The target was a bacterial helix-turn-helix domain-containing protein, possibly represented by a single domain.

Target sequence: MGGDDILKCKIKNSELAKENIALQGLTQVEFSVIIGISNSYLSQVLNGKRTCKSSTAKKIADALHSDIKTQFNVFDYGVE

Starting binder: PSDKEIMRAVLEAGKKANDPEVLEGALDAARYLFRKMGKKGVIRVLREIAKTDSDEQIRLAASRLANTFDDIDDLSEEEFLDIIRAELEQMAQ

Co-folded model of the target and the binder:
């Protein structure tokens, strides 16, 4: 089984990520356009309401000028 | 009309989604498509629109929706419609 298919990522610090977006001069809607996902889904991920796949986590982290491990806790359901 | 034509009409309706009758009609069509072909079918149609439609706004909306639905393992009809509604309302700005 591919590790990427079972990896889920949950935001570590919602407020810091939102501050980063705002300091870039972006609304959350504008950020969602950059990421290429719906704004409603992005909101749930950024607020820690749900996890996302590693591919989405990478897009978010890159747009924050950061990396996945800094921005997200990574869960490997195959380890449990 | 084909499922692709129906989905394209749903996305086109986003341009006038500030009209509640237009929005609700689009959501009824989206519900029909979800019940008919499920998450995977909707993603396939959205990907096709994203690749082939002449309208950039339509292509980008289709791409965002397909990426989003693909990222959600247990997509319910309610969540599907909430996401569609939000996208259409954003398009109407």

All structures and binding outcomes described here were predicted by computation rather than measured.

## Mutant 1: Asp71→Phe

Asp71, in helix 4 of the binder, hydrogen-bonded to target Tyr41 and Thr56 and lay against Tyr41 and Lys53. The Asp71→Phe substitution was predicted to leave the binder less able to bind than the starting design, which remained the incumbent. The mutant could not be placed reliably on the target, probably because a phenyl ring added bulk and could not replace the carboxylate's hydrogen bonds.

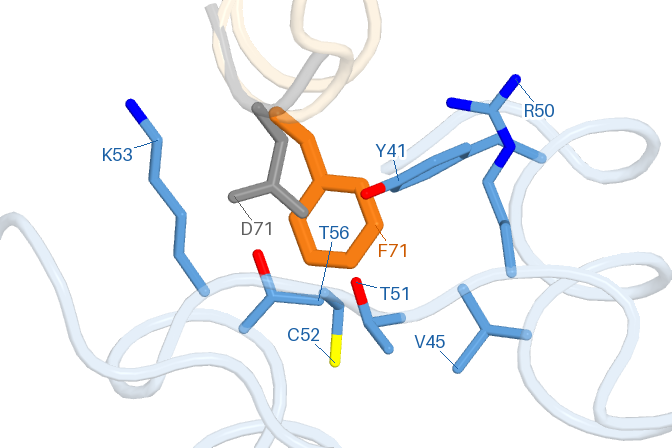
Asp71→Phe overlaid on the incumbent's pose, with the old side chain gray, the new one orange, and target residues including Tyr41, Lys53 and Thr56 blue. Here and below, any dashes link polar atoms that lie close in one sampled model; the text follows the consensus of the predictions, so the two can differ.

## Mutant 2: Asp73→Gln

Asp73, in the binder loop after helix 4, formed salt bridges with target Lys8 and Lys53. With Asp73→Gln, the predicted grip was looser than the incumbent's. No dependable binding geometry emerged, suggesting that a neutral amide was a poor substitute for a negative charge between these lysines.

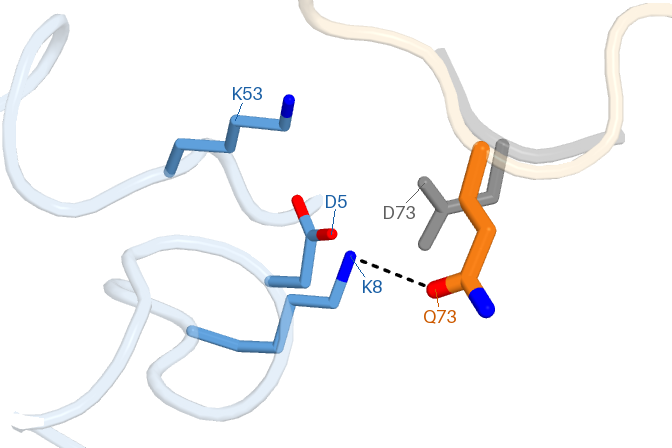
Asp73→Gln beside target Asp5, Lys8 and Lys53.

## Mutant 3: Glu79→Asp

Glu79, in binder helix 5, made a salt bridge with target Arg50. In a word, the computed effect of Glu79→Asp was neutral, and the incumbent stayed. The shorter acid kept the bridge, so this pairing apparently tolerated a change in reach.

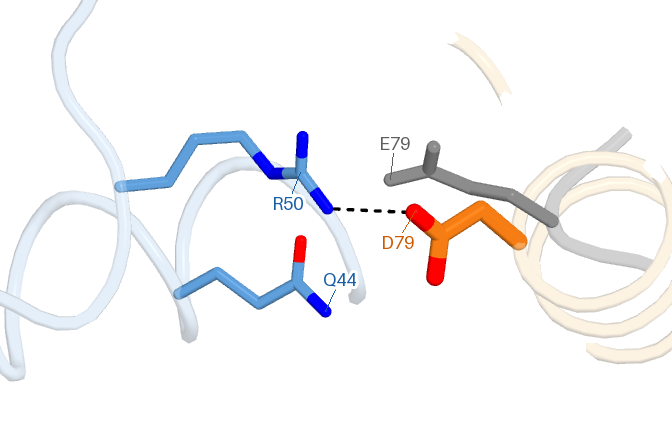
Glu79→Asp with target Gln44 and Arg50.

## Mutant 4: Asp73→Asn

Asp73→Asn removed the charge from the binder residue that bridged target Lys8 and Lys53, while nearly preserving its shape. The mutant was expected to bind less well than the incumbent, and its position on the target was uncertain. Since both amides had fared poorly, the likelier cause was the lost charge rather than side-chain length.

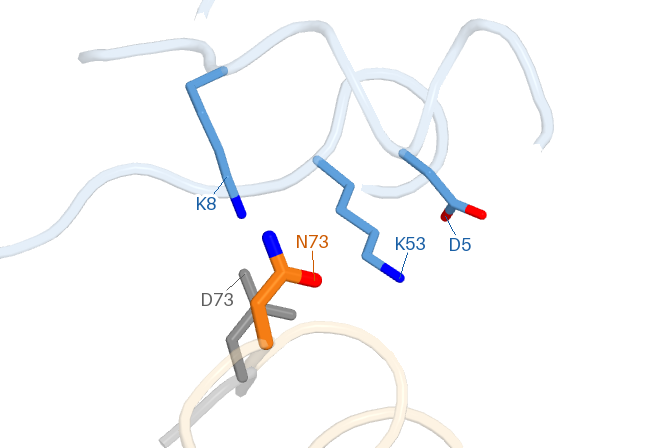
Asp73→Asn near target Asp5, Lys8 and Lys53.

## Mutant 5: Glu24→Lys/Arg64→Lys

Glu24, in binder helix 2, had no persistent contact with the target, whereas Arg64, in helix 4, rested against target Gly36 and Ile37. With lysine at both positions, the modelled grip was far tighter, and this mutant became the incumbent.

Lys24 likewise found no lasting partner. Lys64 kept the arginine's contacts, and binder Leu60 now settled against target Val33. Lysine lacks arginine's broad guanidinium group and may have let these nonpolar side chains approach, but this mutant alone could not divide the credit between the substitutions.

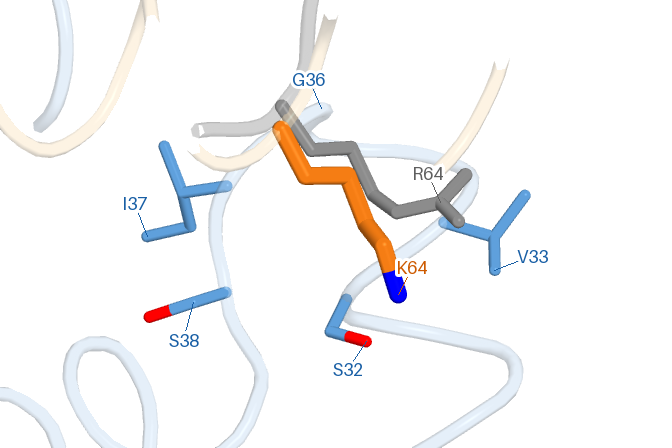
Arg64→Lys with target Val33, Gly36, Ile37 and Ser38.

## Mutant 6: Ala86→Ser

Ala86, in binder helix 5, only grazed target Ser40. The predicted verdict on Ala86→Ser was neutral, and the substitution was not kept. Serine stayed just as peripheral, its hydroxyl apparently adding nothing. A hydrogen bond that the incumbent made from Asp71 to the backbone of target Lys53 disappeared without evident cost.

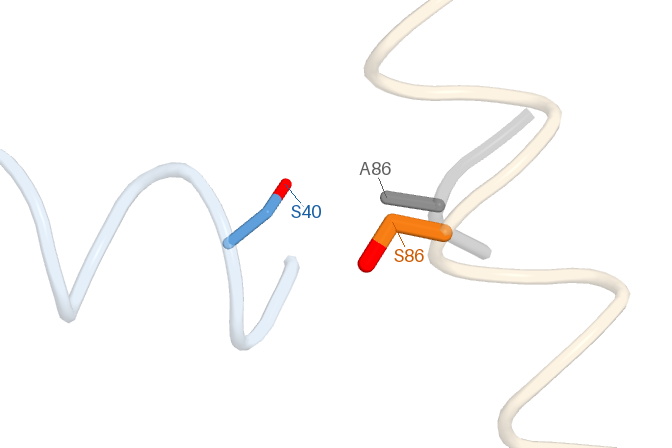
Ala86→Ser next to target Ser40.

## Mutant 7: Lys64→Arg

Lys64→Arg restored the binder's original residue against target Gly36 and Ile37, leaving Lys24 in place. The reversion was predicted to make the binder less able to bind than the incumbent. Arginine touched the same residues, but binder Leu60 lost target Val33. This isolated a benefit of Lys64, plausibly that it allowed the neighboring hydrophobic contact.

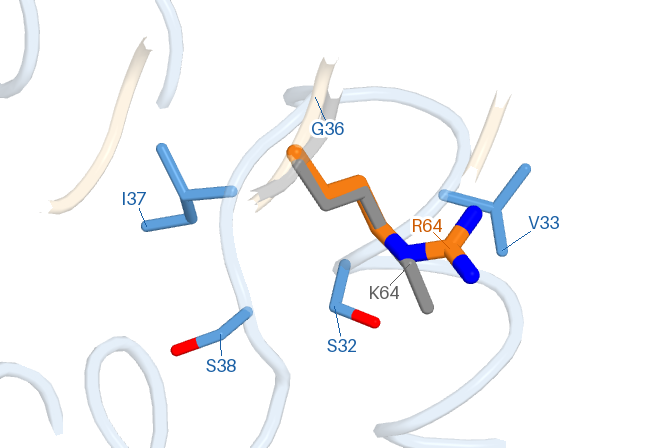
Lys64→Arg alongside target Val33, Gly36 and Ile37.

## Mutant 8: Ile72→Tyr

Ile72, in the binder loop, nestled against target Tyr41 and Arg50. Ile72→Tyr gave a far looser predicted grip than the incumbent's, with no well-defined complex. A compact aliphatic group probably fitted this surface in a way that a longer, rigid phenol could not.

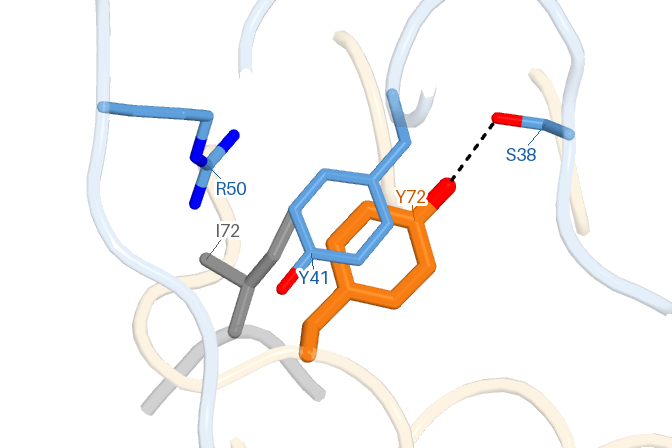
Ile72→Tyr with target Ser38, Tyr41 and Arg50.

## Mutant 9: Lys64→Trp/Asn67→Gln

In binder helix 4, Lys64 lay against target Gly36 and Ile37, and Asn67 hydrogen-bonded to the Gly36 backbone. In short, the prediction for Lys64→Trp/Asn67→Gln was far worse than for the incumbent. No trustworthy arrangement remained to inspect. The indole may have crowded the target, or the longer amide may have misplaced the hydrogen bond, but the effects could not be separated.

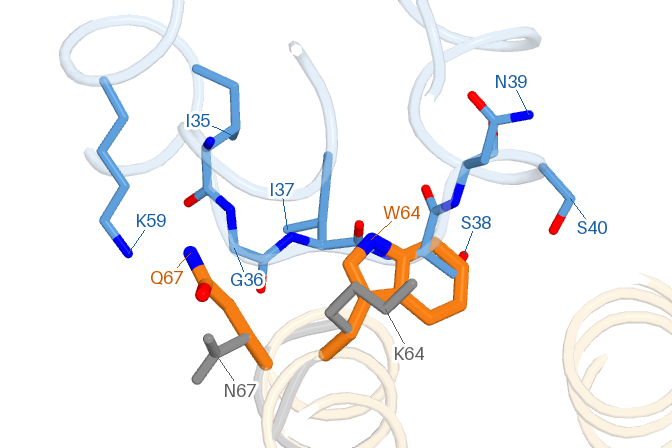
Lys64→Trp/Asn67→Gln overlaid on the incumbent's pose, near target Gly36, Ile37 and Ser38.

## Mutant 10: Asp71→Trp/Ala86→Thr

Binder Asp71 hydrogen-bonded to target Tyr41, Thr56 and the Lys53 backbone, while binder Ala86 skimmed target Ser40. Asp71→Trp/Ala86→Thr was expected to leave the binder far less able to bind than the incumbent, and its placement was unresolved. The earlier phenylalanine result made an aromatic ring at the polar 71 site the likelier cause, although Thr86 could have contributed.

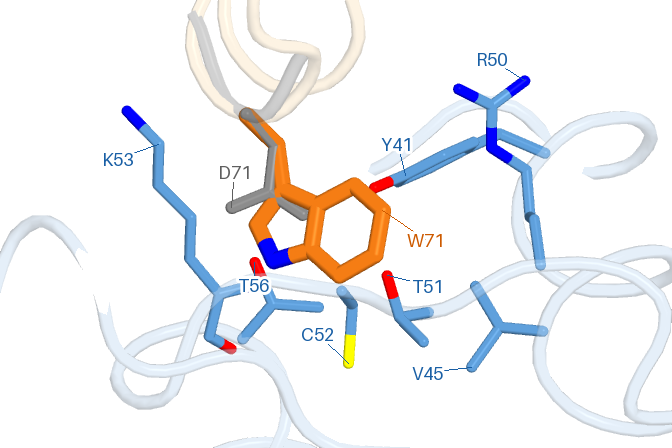
Asp71→Trp overlaid on the incumbent's pose, among target Tyr41, Lys53 and Thr56.

## Mutant 11: Lys24→Glu/Ser63→Lys

Binder Lys24 had no regular partner on the target, and Ser63, in helix 4, only brushed target Gly36. With Lys24→Glu/Ser63→Lys, the computed grip was far looser than the incumbent's.

Neither new residue engaged the target more than its predecessor. Binder Asp71 lost its bond to the backbone of target Lys53, but Ala86→Ser had shed that bond harmlessly, so the contacts did not explain the decline. Longer-range electrostatics or an effect on the binder's fold remained possible at either position.

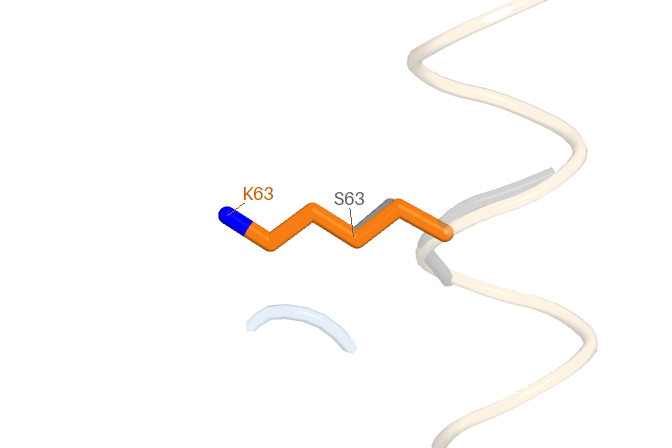
Ser63→Lys, with no target residue near enough to be shown.

## Mutant 12: Thr68→Asn

Thr68, in binder helix 4, hydrogen-bonded to the backbone of target Ser38 and sat against Ser38 and Tyr41. Put briefly, Thr68→Asn was predicted to be far worse than the incumbent. No reliable binding mode was found. Threonine offers a hydroxyl and a methyl group close to its backbone, and asparagine probably could not reproduce that combination of bonding and fit.

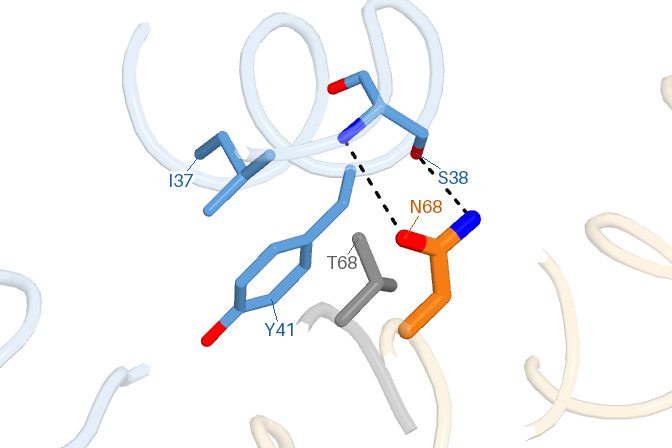
Thr68→Asn beside target Ile37, Ser38 and Tyr41.

## Mutant 13: Lys64→Arg/Ile83→Tyr

Binder Lys64 contacted target Gly36 and Ile37, whereas Ile83, in helix 5, scarcely reached target Ser38 and Ser40. Lys64→Arg/Ile83→Tyr was predicted to leave the binder about as able to bind as before, and the incumbent stood.

Tyr83 lay against target Ser40, Tyr41 and Gln44 and hydrogen-bonded to Gln44. Arg64 kept the lysine's contacts, but binder Leu60 again parted from target Val33. Because Lys64→Arg alone had been unfavorable, the tyrosine appeared to offset its cost.

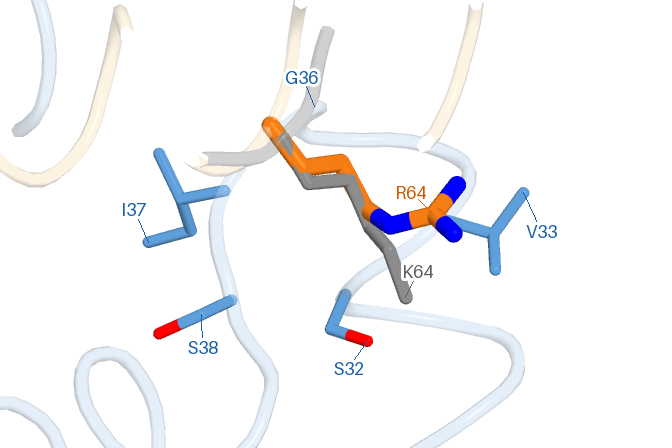
Lys64→Arg near target Val33, Gly36, Ile37 and Ser38.

## Mutant 14: Asp71→Phe

Asp71→Phe was made again, now in the binder carrying Lys24 and Lys64, whose aspartate bonded to target Tyr41, Thr56 and the Lys53 backbone. The predicted grip was far looser than the incumbent's, and once more no credible complex formed. Gains elsewhere had apparently not made these hydrogen bonds dispensable.

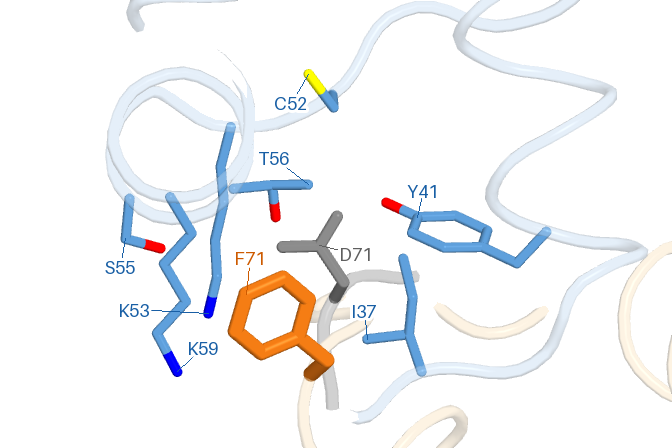
Asp71→Phe with target Tyr41, Lys53, Ser55 and Thr56.

## Mutant 15: Ile83→Tyr

Ile83→Tyr alone replaced the binder residue that lightly touched target Ser38 and Ser40, with Lys64 retained. In a word, the prediction was better, and this mutant became the incumbent.

The ring rested against target Ser40, Tyr41 and Gln44, and the tyrosine hydrogen-bonded to both Gln44 and Arg50. Binder Lys64 gained a packing contact with target Ser38, while binder Thr68 gave up its own but kept its hydrogen bond. Tyrosine probably helped by spanning a gap that isoleucine left open and bringing a hydroxyl to polar partners.

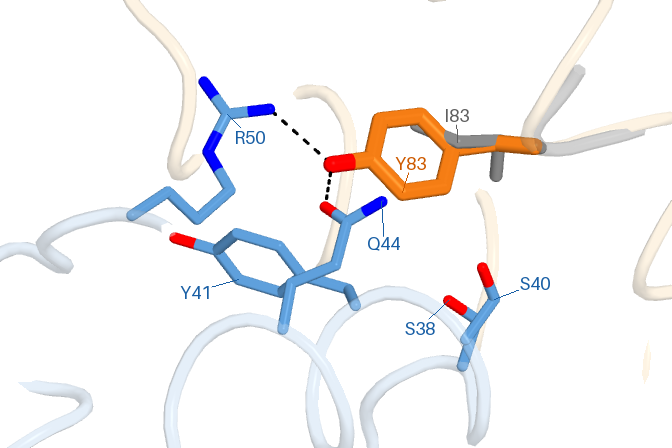
Ile83→Tyr among target Ser40, Tyr41, Gln44 and Arg50.

## Mutant 16: Asp74→Ala

Asp74, in the binder loop, made no sustained contact with the target. Asp74→Ala was expected to leave the binder less able to bind than the new incumbent. Alanine did not engage the target either, and binder Lys64 lost target Ser38. The local contacts offered no explanation, though the aspartate may have shaped the loop or added useful negative charge.

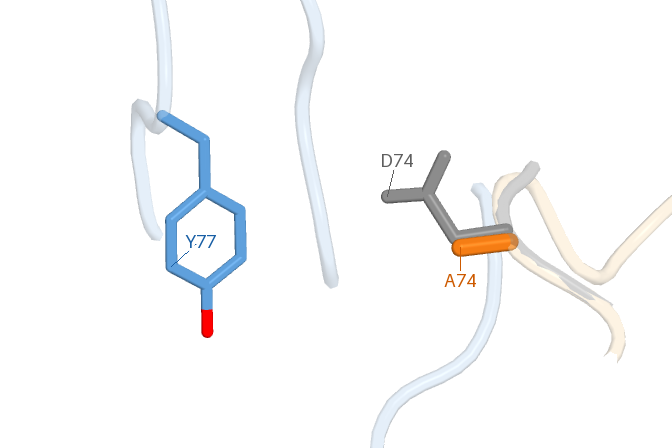
Asp74→Ala with target Tyr77.

## Mutant 17: Asn67→Ser/Asp71→Gln

Binder Asn67 hydrogen-bonded to the backbone of target Gly36, and binder Asp71 to target Tyr41 and Thr56. With Asn67→Ser/Asp71→Gln, the modelled grip was far looser than the incumbent's, and the docking was indeterminate. Both replacements were polar, but one was shorter and the other longer and uncharged. Polarity alone therefore seemed insufficient for at least one of these sites.

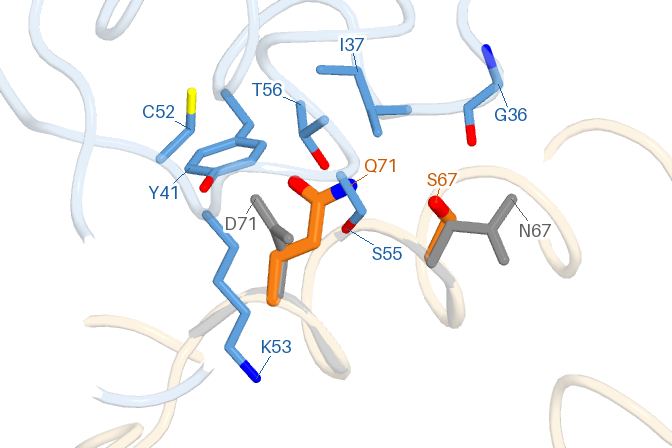
Asn67→Ser/Asp71→Gln overlaid on the incumbent's pose, with target Gly36, Tyr41, Lys53 and Thr56.

## Mutant 18: Asp73→Gln

Asp73→Gln again neutralized the binder's partner for target Lys8 and Lys53, this time with Lys24, Lys64 and Tyr83 present. The predicted result, summed up, was worse than the incumbent. The complex remained defined, but both salt bridges were gone, Gln73 merely grazed target Lys8, and binder Lys64 lost target Ser38. This supported the inference that position 73 needed its charge.

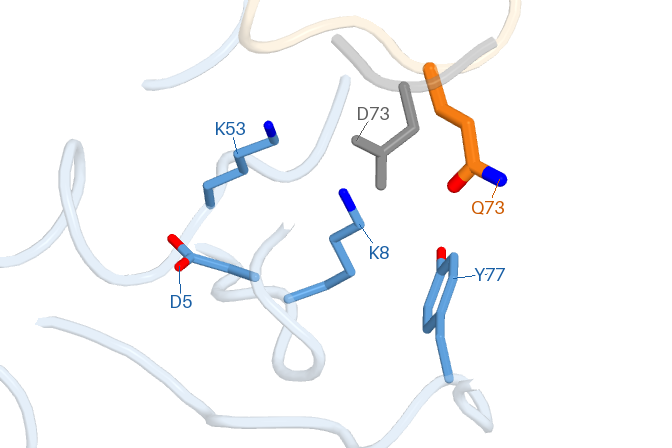
Asp73→Gln near target Asp5, Lys8, Lys53 and Tyr77.

## What the predictions favored

The best design was mutant 15, which carried Glu24→Lys/Arg64→Lys/Ile83→Tyr. Its interface was modelled with confidence, and it was predicted to bind far better than the starting design.

Final binder: PSDKEIMRAVLEAGKKANDPEVLKGALDAARYLFRKMGKKGVIRVLREIAKTDSDEQIRLAASKLANTFDDIDDLSEEEFLDYIRAELEQMAQ

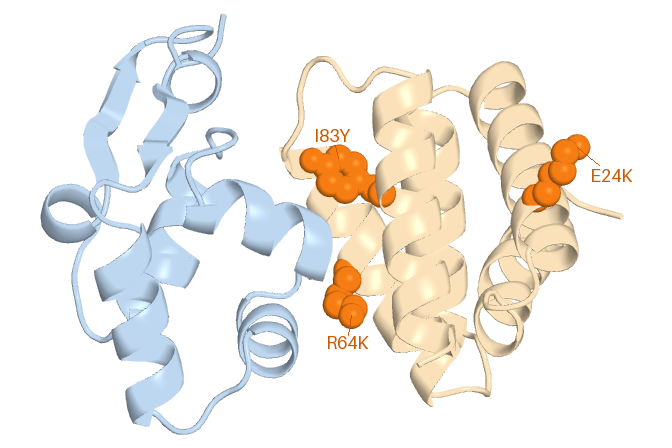
The final complex, with the target pale blue, the binder pale orange, and side chains that differ from the start as orange spheres.

The predictions favored compact, closely fitted side chains along binder helix 4 and the following loop. Asn67 and Thr68 bonded to the target backbone at Gly36 and Ser38, Asp71 to target Tyr41 and Thr56, and the backbone of Asp70 to target Lys53. The binder's aliphatic Ile72 covered target Tyr41 and Arg50. The target's basic residues were met by acids: aspartate at binder position 73 for Lys8 and Lys53, and either glutamate or aspartate at 79 for Arg50.

Around this core, the predictions preferred lysine to arginine at binder position 64, which went with Leu60 reaching target Val33, and tyrosine to isoleucine at 83, where it supplied both surface contact and hydrogen bonds. Binder Gln90 also met target Val29 but was never varied, and position 86 accepted alanine or serine. Binder Asp74 was worth keeping despite having no steady partner, whereas the contribution of Lys24 remained uncertain.

The changes to avoid, according to the predictions, were aromatic bulk at binder positions 71 and 72, asparagine at 68, and neutral amides at 73. Trp64, Lys63, Gln67, Ser67 and Gln71 appeared only in unfavorable double mutants, which made them suspect without establishing their individual cost.